# Fitting a helical minibinder to a Gp15 family protein

How can a small binder cover a patch of greasy side chains while also satisfying the polar loop beside it? Hydrophobic groups favor burial, but backbone and side-chain amides need new hydrogen-bond partners when water is pushed away. That is the problem posed by this site on a bacteriophage Gp15 family protein from Dielma fastidiosa.

Target sequence: MNILVDQFPSKVKIDGKDYGLNTDFRIGLKIMFAMQDDGLTMQEKMIVMLQLLYKEIPNDLEKAVEYAIAFLNCNEHGKEKAGISVTLFSWEKDAKYIYSAIRQSHGIDLDNEKIHWWKFMYMFLDLNPDCFFNRLVGVRDRKAKGKMDKADKEFYRQNKDIIDLPLKLSPEEKLKIEQFRKLLGKAGDESG

Starting binder, 63 residues: MSEELEREGEELNEEFARLNARLQVAEGEERKKVMEELNEFFGRFFEYMERVEEEEARERARQ

This is the structural model for those sequences.
């Protein structure tokens, strides 16, 4: 598939049957909200993904999960997963900064658009390097590495509530996320 | 992968198909029951996937 030639996918074929996908970017974001929600079990996250993405959930569970994960990752198999490390941003907490960054970088007002999930993700991966969202991510990354300079420390002091993320996971919660990530990685490694 | 794990995987897929069919038509209290059963099912599915990964890791280590 070449995204310059082919239209973005709106269905998957499993055992000779087509299953429609809910491709609006808001559906993708709701799934991502669930994935970052510490109050949900891994089982609940899986159920949310399948119920939201598919118009009719396929009975072939392994392929349904595989194709859902592949779709959410924009079919980027064998490479770095799409997006910034999940430890550096929150889809929910940073929502207004991401919204503003998309408008600033691409001239798109997300509130007034029906946008395929892949198009949204490609815009999100290509944000203006000077936008406020990227500044937040940069300070968070340098803070995590112990490399904040004087300007970073002043910015952090003034914006602590914005910069500090609720995604500081306990060791048990990190293990659960890694188990889910392994499941996503295995599904992404199989050609469908 | 062992024949036992393959059989377990097939049984899990058949169980999921039955739950999924119920989910498509369930409303009210029946829907809550199906969601609870799906939650327990996915717990067992994740444990199964972990056993598959452990077996694959052991086979890689032997080679």
């Amino acid at each position: 598939m070449n995204i310059l030639v082919d239209q973005f996918p709106s269905k998957v074929k499993i055992d000779g049957k087509d299953y429609g996908l809910n491709t609006d970017f808001r559906i993708g974001l709701k799934i991502m909200f669930a994935m970052q929600d510490d109050g949900l079990t891994m089982q609940e996250k899986m159920i949310v993904m399948l119920q939201l993405l598919y118009k009719e959930i396929p009975n072939d569970l392994e392929k349904a999960v595989e194709y859902a994960i592949a779709f959410l990752n924009c079919n980027e198999h064998g490479k770095e997963k799409a997006g910034i490390s999940v430890t550096l941003f929150s889809w929910e907490k940073d929502a207004k900064y991401i919204y503003s960054a998309i408008r600033q970088s691409h001239g798109i007002d997300l509130d007034n658009e029906k946008i395929h999930w892949w198009k949204f993700m490609y815009m999100f991966l290509d944000l203006n390097p000077d936008c406020f969202f990227n500044r937040l991510v940069g300070v968070r990354d340098r803070k995590a590495k112990g490399k904040m300079d004087k300007a970073d420390k002043e910015f952090y002091r003034q914006n602590k509530d914005i910069i500090d993320l609720p995604l500081k996971l306990s060791p048990e919660e990190k293990l659960k996320i890694e188990q889910f990530r392994k499941l996503l990685g295995k599904a992404g490694d199989e050609s469908g | 992968m062992s024949e036992e794990l393959e059989r377990e995987g097939e049984e899990l897929n058949e169980e999921f198909a039955r739950l999924n069919a119920r989910l498509q038509v369930a409303e009210g209290e029946e829907r809550k029951k199906v969601m609870e059963e799906l939650n327990e099912f996915f717990g067992r599915f994740f444990e199964y996937m972990e056993r598959v990964e452990e077996e694959e890791a052991r086979e890689r280590a032997r080679q």

Every structure and binding outcome here comes from computation rather than measurement. Each mutant is made from the running best and compared with it. Residues belong to the binder unless marked as the target's.

## A17L and R31Q

Up, down, or flat: binding after A17L and R31Q?

Prediction: Down. On helix 1, the small A17 rests against target N59, while R31 on helix 2 only grazes target Q51. The mutant has no reliable placement on the target. Leucine may crowd the target loop, but the effects of these swaps cannot be separated. Neither is kept.

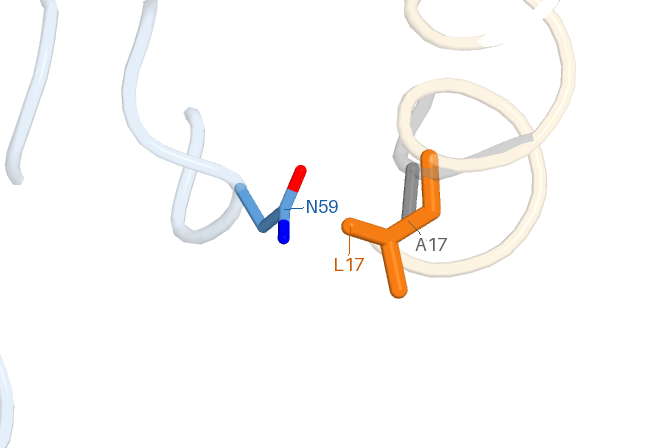
A17L near target N59, with the old side chain in gray, the new one in orange and the target in blue. Each close-up shows one of several predicted models, with close polar atoms joined by dashes; the text follows the consensus of the predictions, so the two can differ.

## F16I and E56Y

What is the binding verdict on F16I with E56Y?

Prediction: Unfavorable, with much weaker binding. The F16 ring on helix 1 lies against target I57, N59 and L61, whereas binder E56 on helix 2 has no lasting partner. No dependable complex emerges. Shorter, branched isoleucine plausibly covers this surface less well, although the tyrosine may share the blame. Both are dropped.

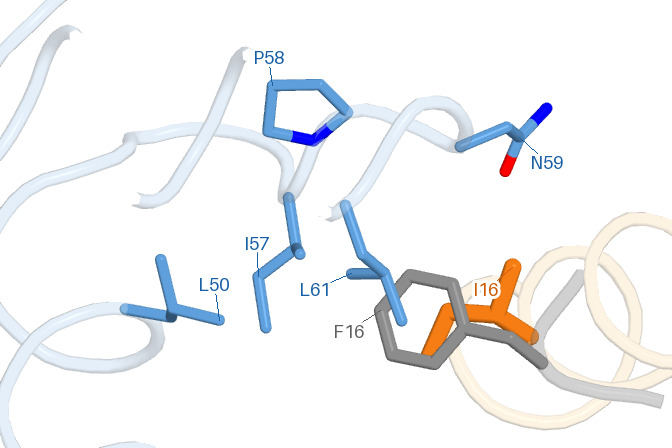
F16I with target L50, I57, P58, N59 and L61.

## E50V

Does binding go down after E50V?

Prediction: No, it stays about level. E50 on helix 2 makes no consistent target contact. Valine brushes target Q179, while binder F46 loses its packing against target Q43 and M46. These changes may offset each other or simply matter little. The running best keeps glutamate.

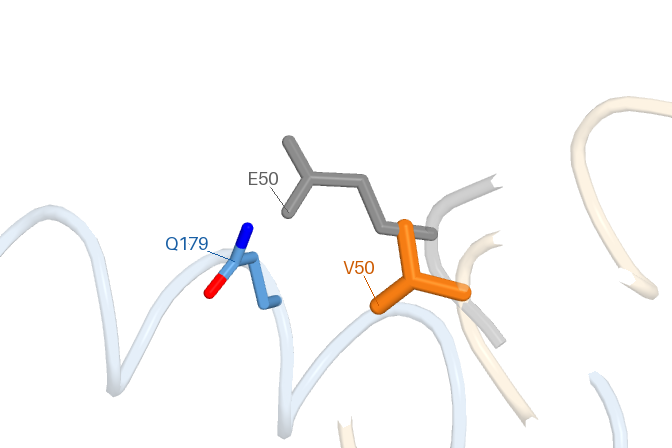
E50V near target Q179.

## F42H

How does F42H fare against the target compared with the running best?

Prediction: It fares far worse. F42 on helix 2 nestles among target Q43, M46, I47, L50 and L61, a largely hydrophobic group. With histidine, the binder cannot be placed reliably. A smaller, polar ring probably fills the space poorly and buries nitrogens without partners. F42 stays.

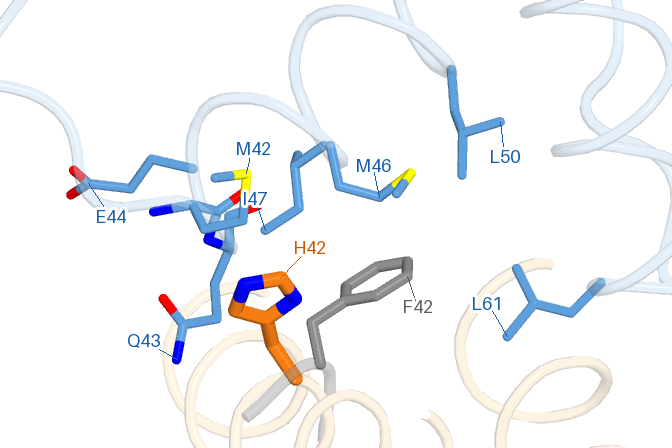
F42H, laid onto the earlier design's pose, with target M42, Q43, E44, M46, I47, L50 and L61.

## N20W

Is binding up, down, or flat after N20W?

Prediction: Sharply down. N20 on helix 1 sits against target I57 and hydrogen-bonds to that residue's backbone and to target N59. The mutant's bound arrangement is uncertain. Asparagine's compact amide both donates and accepts hydrogen bonds, a role the bulky indole probably cannot fill. N20 stays.

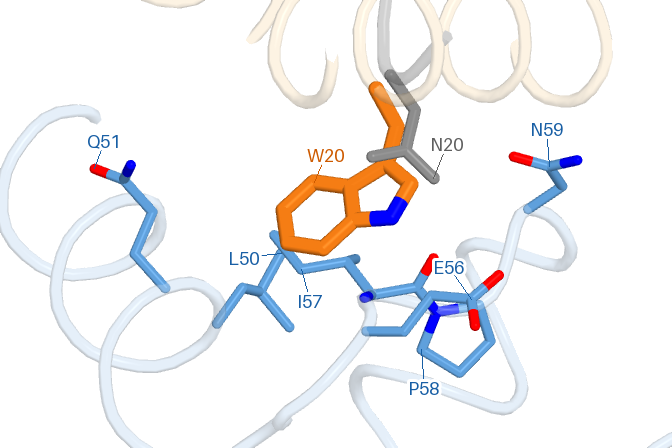
N20W, laid onto the earlier design's pose, with target L50, Q51, E56, I57, P58 and N59.

## Q24K

What is the binding verdict on Q24K?

Prediction: Indifferent, with no real change. Q24 on helix 1 skims target I57, and lysine instead forms a salt bridge with target E56. The attraction may only just repay the cost of taking both charges partly out of water. The swap is not kept.

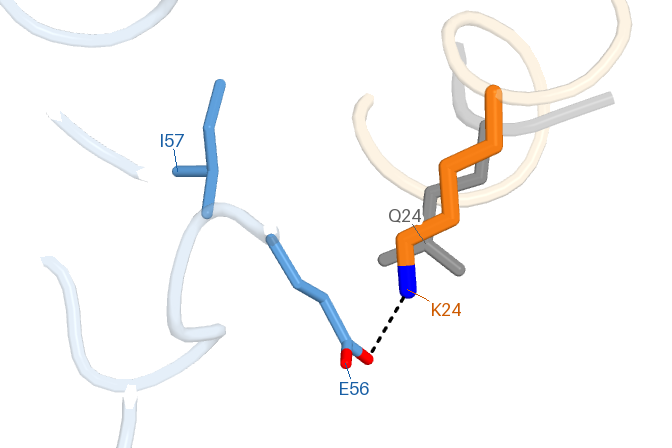
Q24K with target E56 and I57.

## F16N and E53M

Does binding fall after F16N and E53M?

Prediction: Yes, steeply. The swaps remove both the ring covering target I57, N59 and L61 and the helix 2 charge that pairs with target K186. No trustworthy complex results. Replacing a broad hydrophobic face with a small amide seems the likelier cause, but this mutant does not isolate it. Both swaps are discarded.

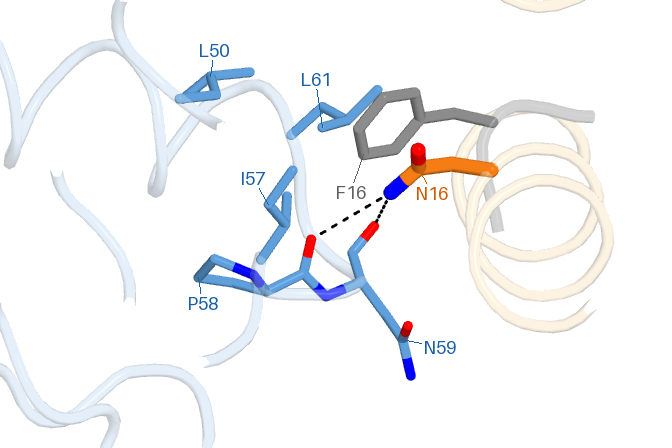
F16N with target L50, I57, P58, N59 and L61.

## M35L

How does M35L fare against the running best?

Prediction: It fares better. M35 on helix 2 presses against target I47 and Q51, which leucine touches only lightly, so the contacts do not explain the gain. Leucine remains hydrophobic, suits helices and is less flexible, which might steady the binder. M35L joins the running best.

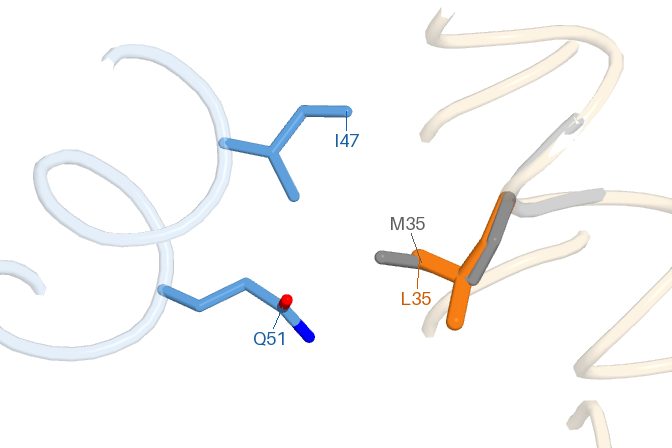
M35L with target I47 and Q51, the old binder laid onto the new pose.

## R31K and Y48W

Up, down, or flat: binding after R31K and Y48W?

Prediction: Up. K31 keeps arginine's positive charge and its faint contact with target Q51. Further along helix 2, Y48 only just reaches target E62, whereas W48 settles against it. Binder M49 also regains a contact with target L183 seen in the starting design. The larger ring may supply useful surface, but neither swap is tested alone. Both are carried forward with M35L.

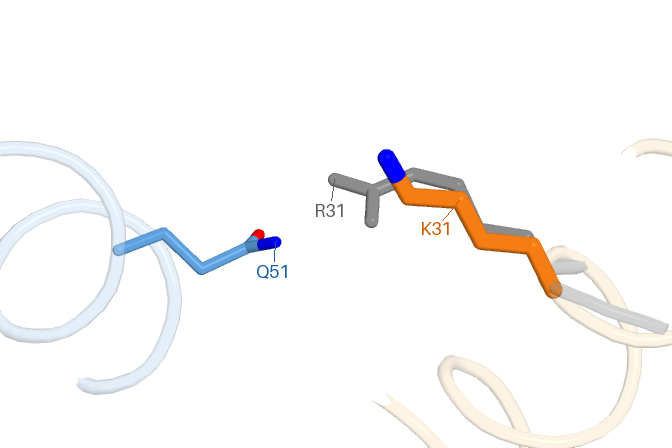
R31K near target Q51, the old binder laid onto the new pose.

## F42W

What is the binding verdict on F42W?

Prediction: Unfavorable, with far weaker binding. Phenylalanine fits among target Q43, M46, I47, L50 and L61, but tryptophan leaves the binder without a convincing placement. Taken with histidine, this suggests that being aromatic is not enough, and that the spot suits a wholly nonpolar ring of phenylalanine's size. F42 stays.

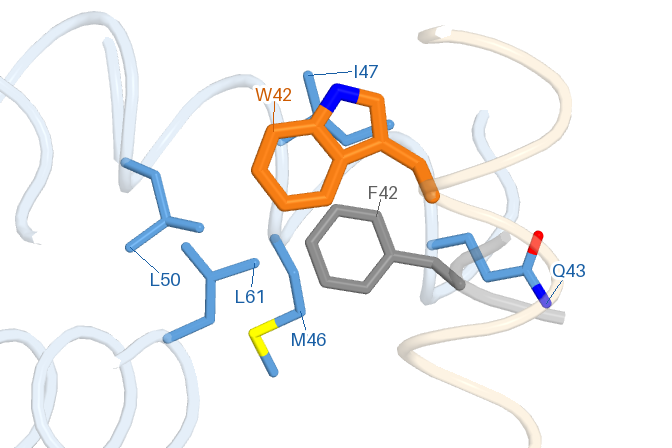
F42W with target Q43, M46, I47, L50 and L61.

## F16M and V52R

After F16M and V52R, does binding go down?

Prediction: Yes, a long way. F16 covers target I57, N59 and L61, while V52 on helix 2 has no regular partner. The mutant's contacts cannot be assigned with confidence. Methionine is greasy but may be a poor substitute for a rigid, flat ring, and the new arginine could also hurt. Neither is kept.

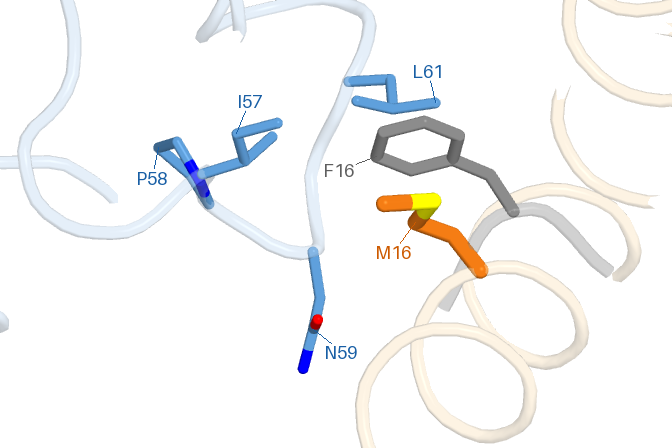
F16M with target I57, P58, N59 and L61.

## N13Q

How does N13Q fare compared with the running best?

Prediction: It fares better. In the running best, N13 on helix 1 hydrogen-bonds to the backbone of target N59 and L61, and glutamine keeps those partners. The contacts alone therefore do not explain the gain, though an extra methylene may let the amide reach with less strain. N13Q is carried forward.

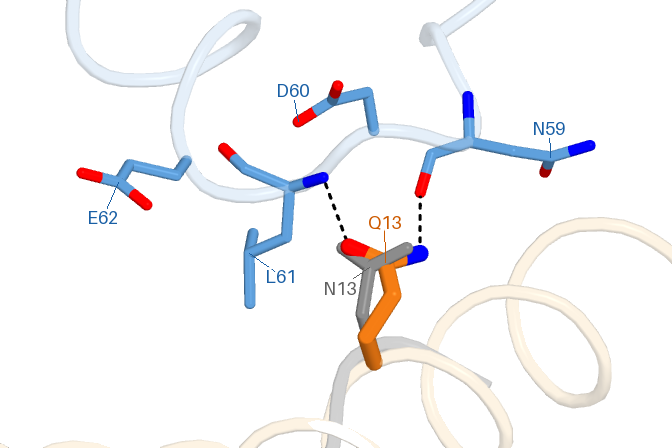
N13Q with target N59, D60, L61 and E62.

## Q13N and A17Q

Is binding up, down, or flat after Q13N and A17Q?

Prediction: Far down. The hydrogen bonds from Q13 to the target backbone give way to glancing contacts with target N59, D60 and L61. Q17 lies against target N59, as alanine does. Elsewhere, binder E53 meets target L183 and binder E56 forms a salt bridge with target K186, without rescuing the mutant.

Undoing N13Q probably explains part of the loss. Since asparagine can make those hydrogen bonds when A17 is present, the larger Q17 may also disturb the fit to the loop. Q13 and A17 stay.

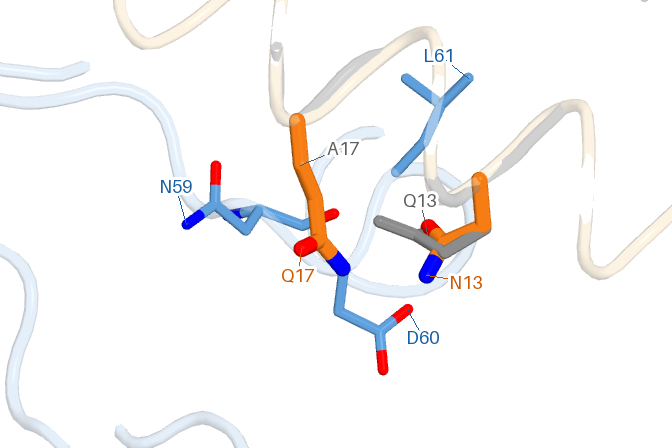
Q13N and A17Q with target N59, D60 and L61, the old binder laid onto the new pose.

## L35H

What is the binding verdict on L35H?

Prediction: Unfavorable, with much weaker binding. Leucine's light touch on target I47 and Q51 disappears, histidine finds no stable partner, and the binder shifts on the target. With methionine tolerated and leucine preferred, this position appears to need a nonpolar side chain despite its modest contact. L35 stays.

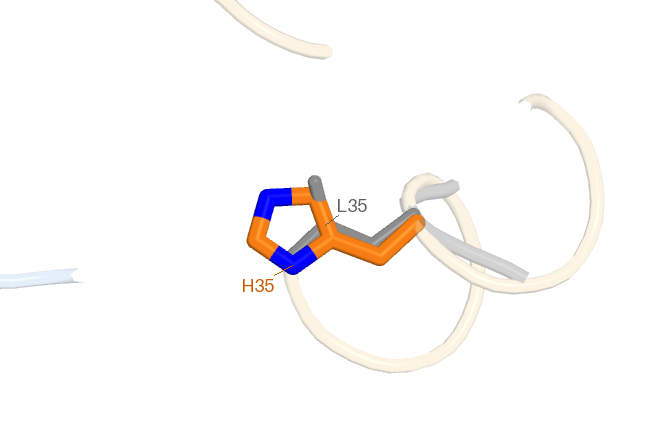
L35H, the old binder laid onto the new pose, with no target residue close enough to draw.

## F45P

Does binding drop after F45P?

Prediction: Yes, severely. F45 leans on target L61, and the proline mutant has no well-defined bound position. Proline removes the aromatic surface and lacks the backbone NH that helix 2 uses for hydrogen bonding, so lost packing and a distorted helix are both plausible causes. F45 stays.

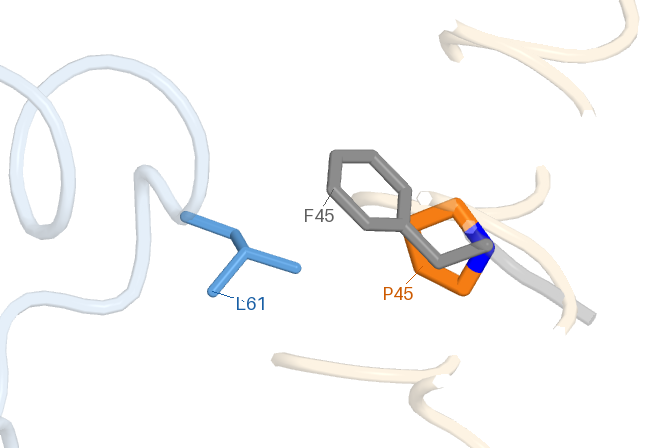
F45P near target L61.

## E53A

Briefly, how does E53A fare against the running best?

Prediction: It fares about equally. Although E53 pairs with target K186 in the starting design, it has no persistent contact in the running best, and alanine makes none either. The charge appears dispensable here, but removing it brings no clear gain, so E53 stays.

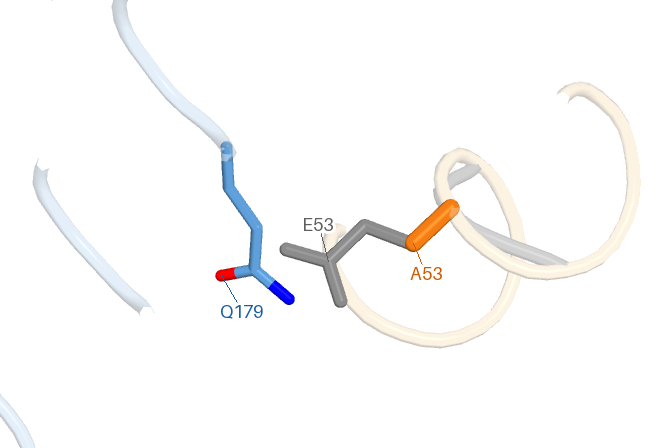
E53A near target Q179, the old binder laid onto the new pose.

## The overall best design

The overall best carries N13Q, R31K, M35L and Y48W. It is predicted to bind far better than the starting design, and its interface is modelled with confidence.

Final sequence: MSEELEREGEELQEEFARLNARLQVAEGEEKKKVLEELNEFFGRFFEWMERVEEEEARERARQ

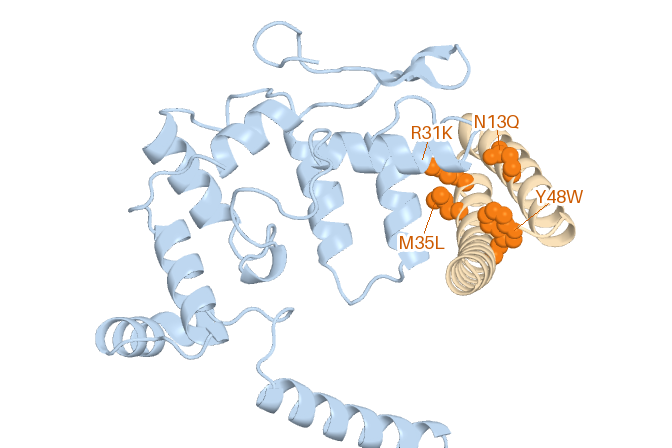
The whole final complex, with the target in pale blue, the binder in pale orange and the side chains that differ from the start as orange spheres.

## What this target wants from a binder

The predictions favor a phenylalanine-rich face. F42 sits among target Q43, M46, I47, L50 and L61, while F16, F41 and F45 gather around target L61. F46 covers target M42, Q43 and M46, and L38 meets target I47. The case for phenylalanine is clearest at position 42. Every mutant replacing F16 also fares far worse, though each carries a second swap.

Along the target loop, the predictions favor amides that reach the backbone, glutamine at 13 and asparagine at 20, probably with a small residue such as alanine at 17. At the edges, they favor leucine at 35 and the combination of K31 and W48.

They argue against a polar or oversized ring at 42, tryptophan at 20, histidine at 35, proline at 45 and, less certainly, added bulk at 17. An extra salt bridge from position 24 brings no predicted gain, so close hydrophobic fit and well-placed hydrogen bonds appear to matter more.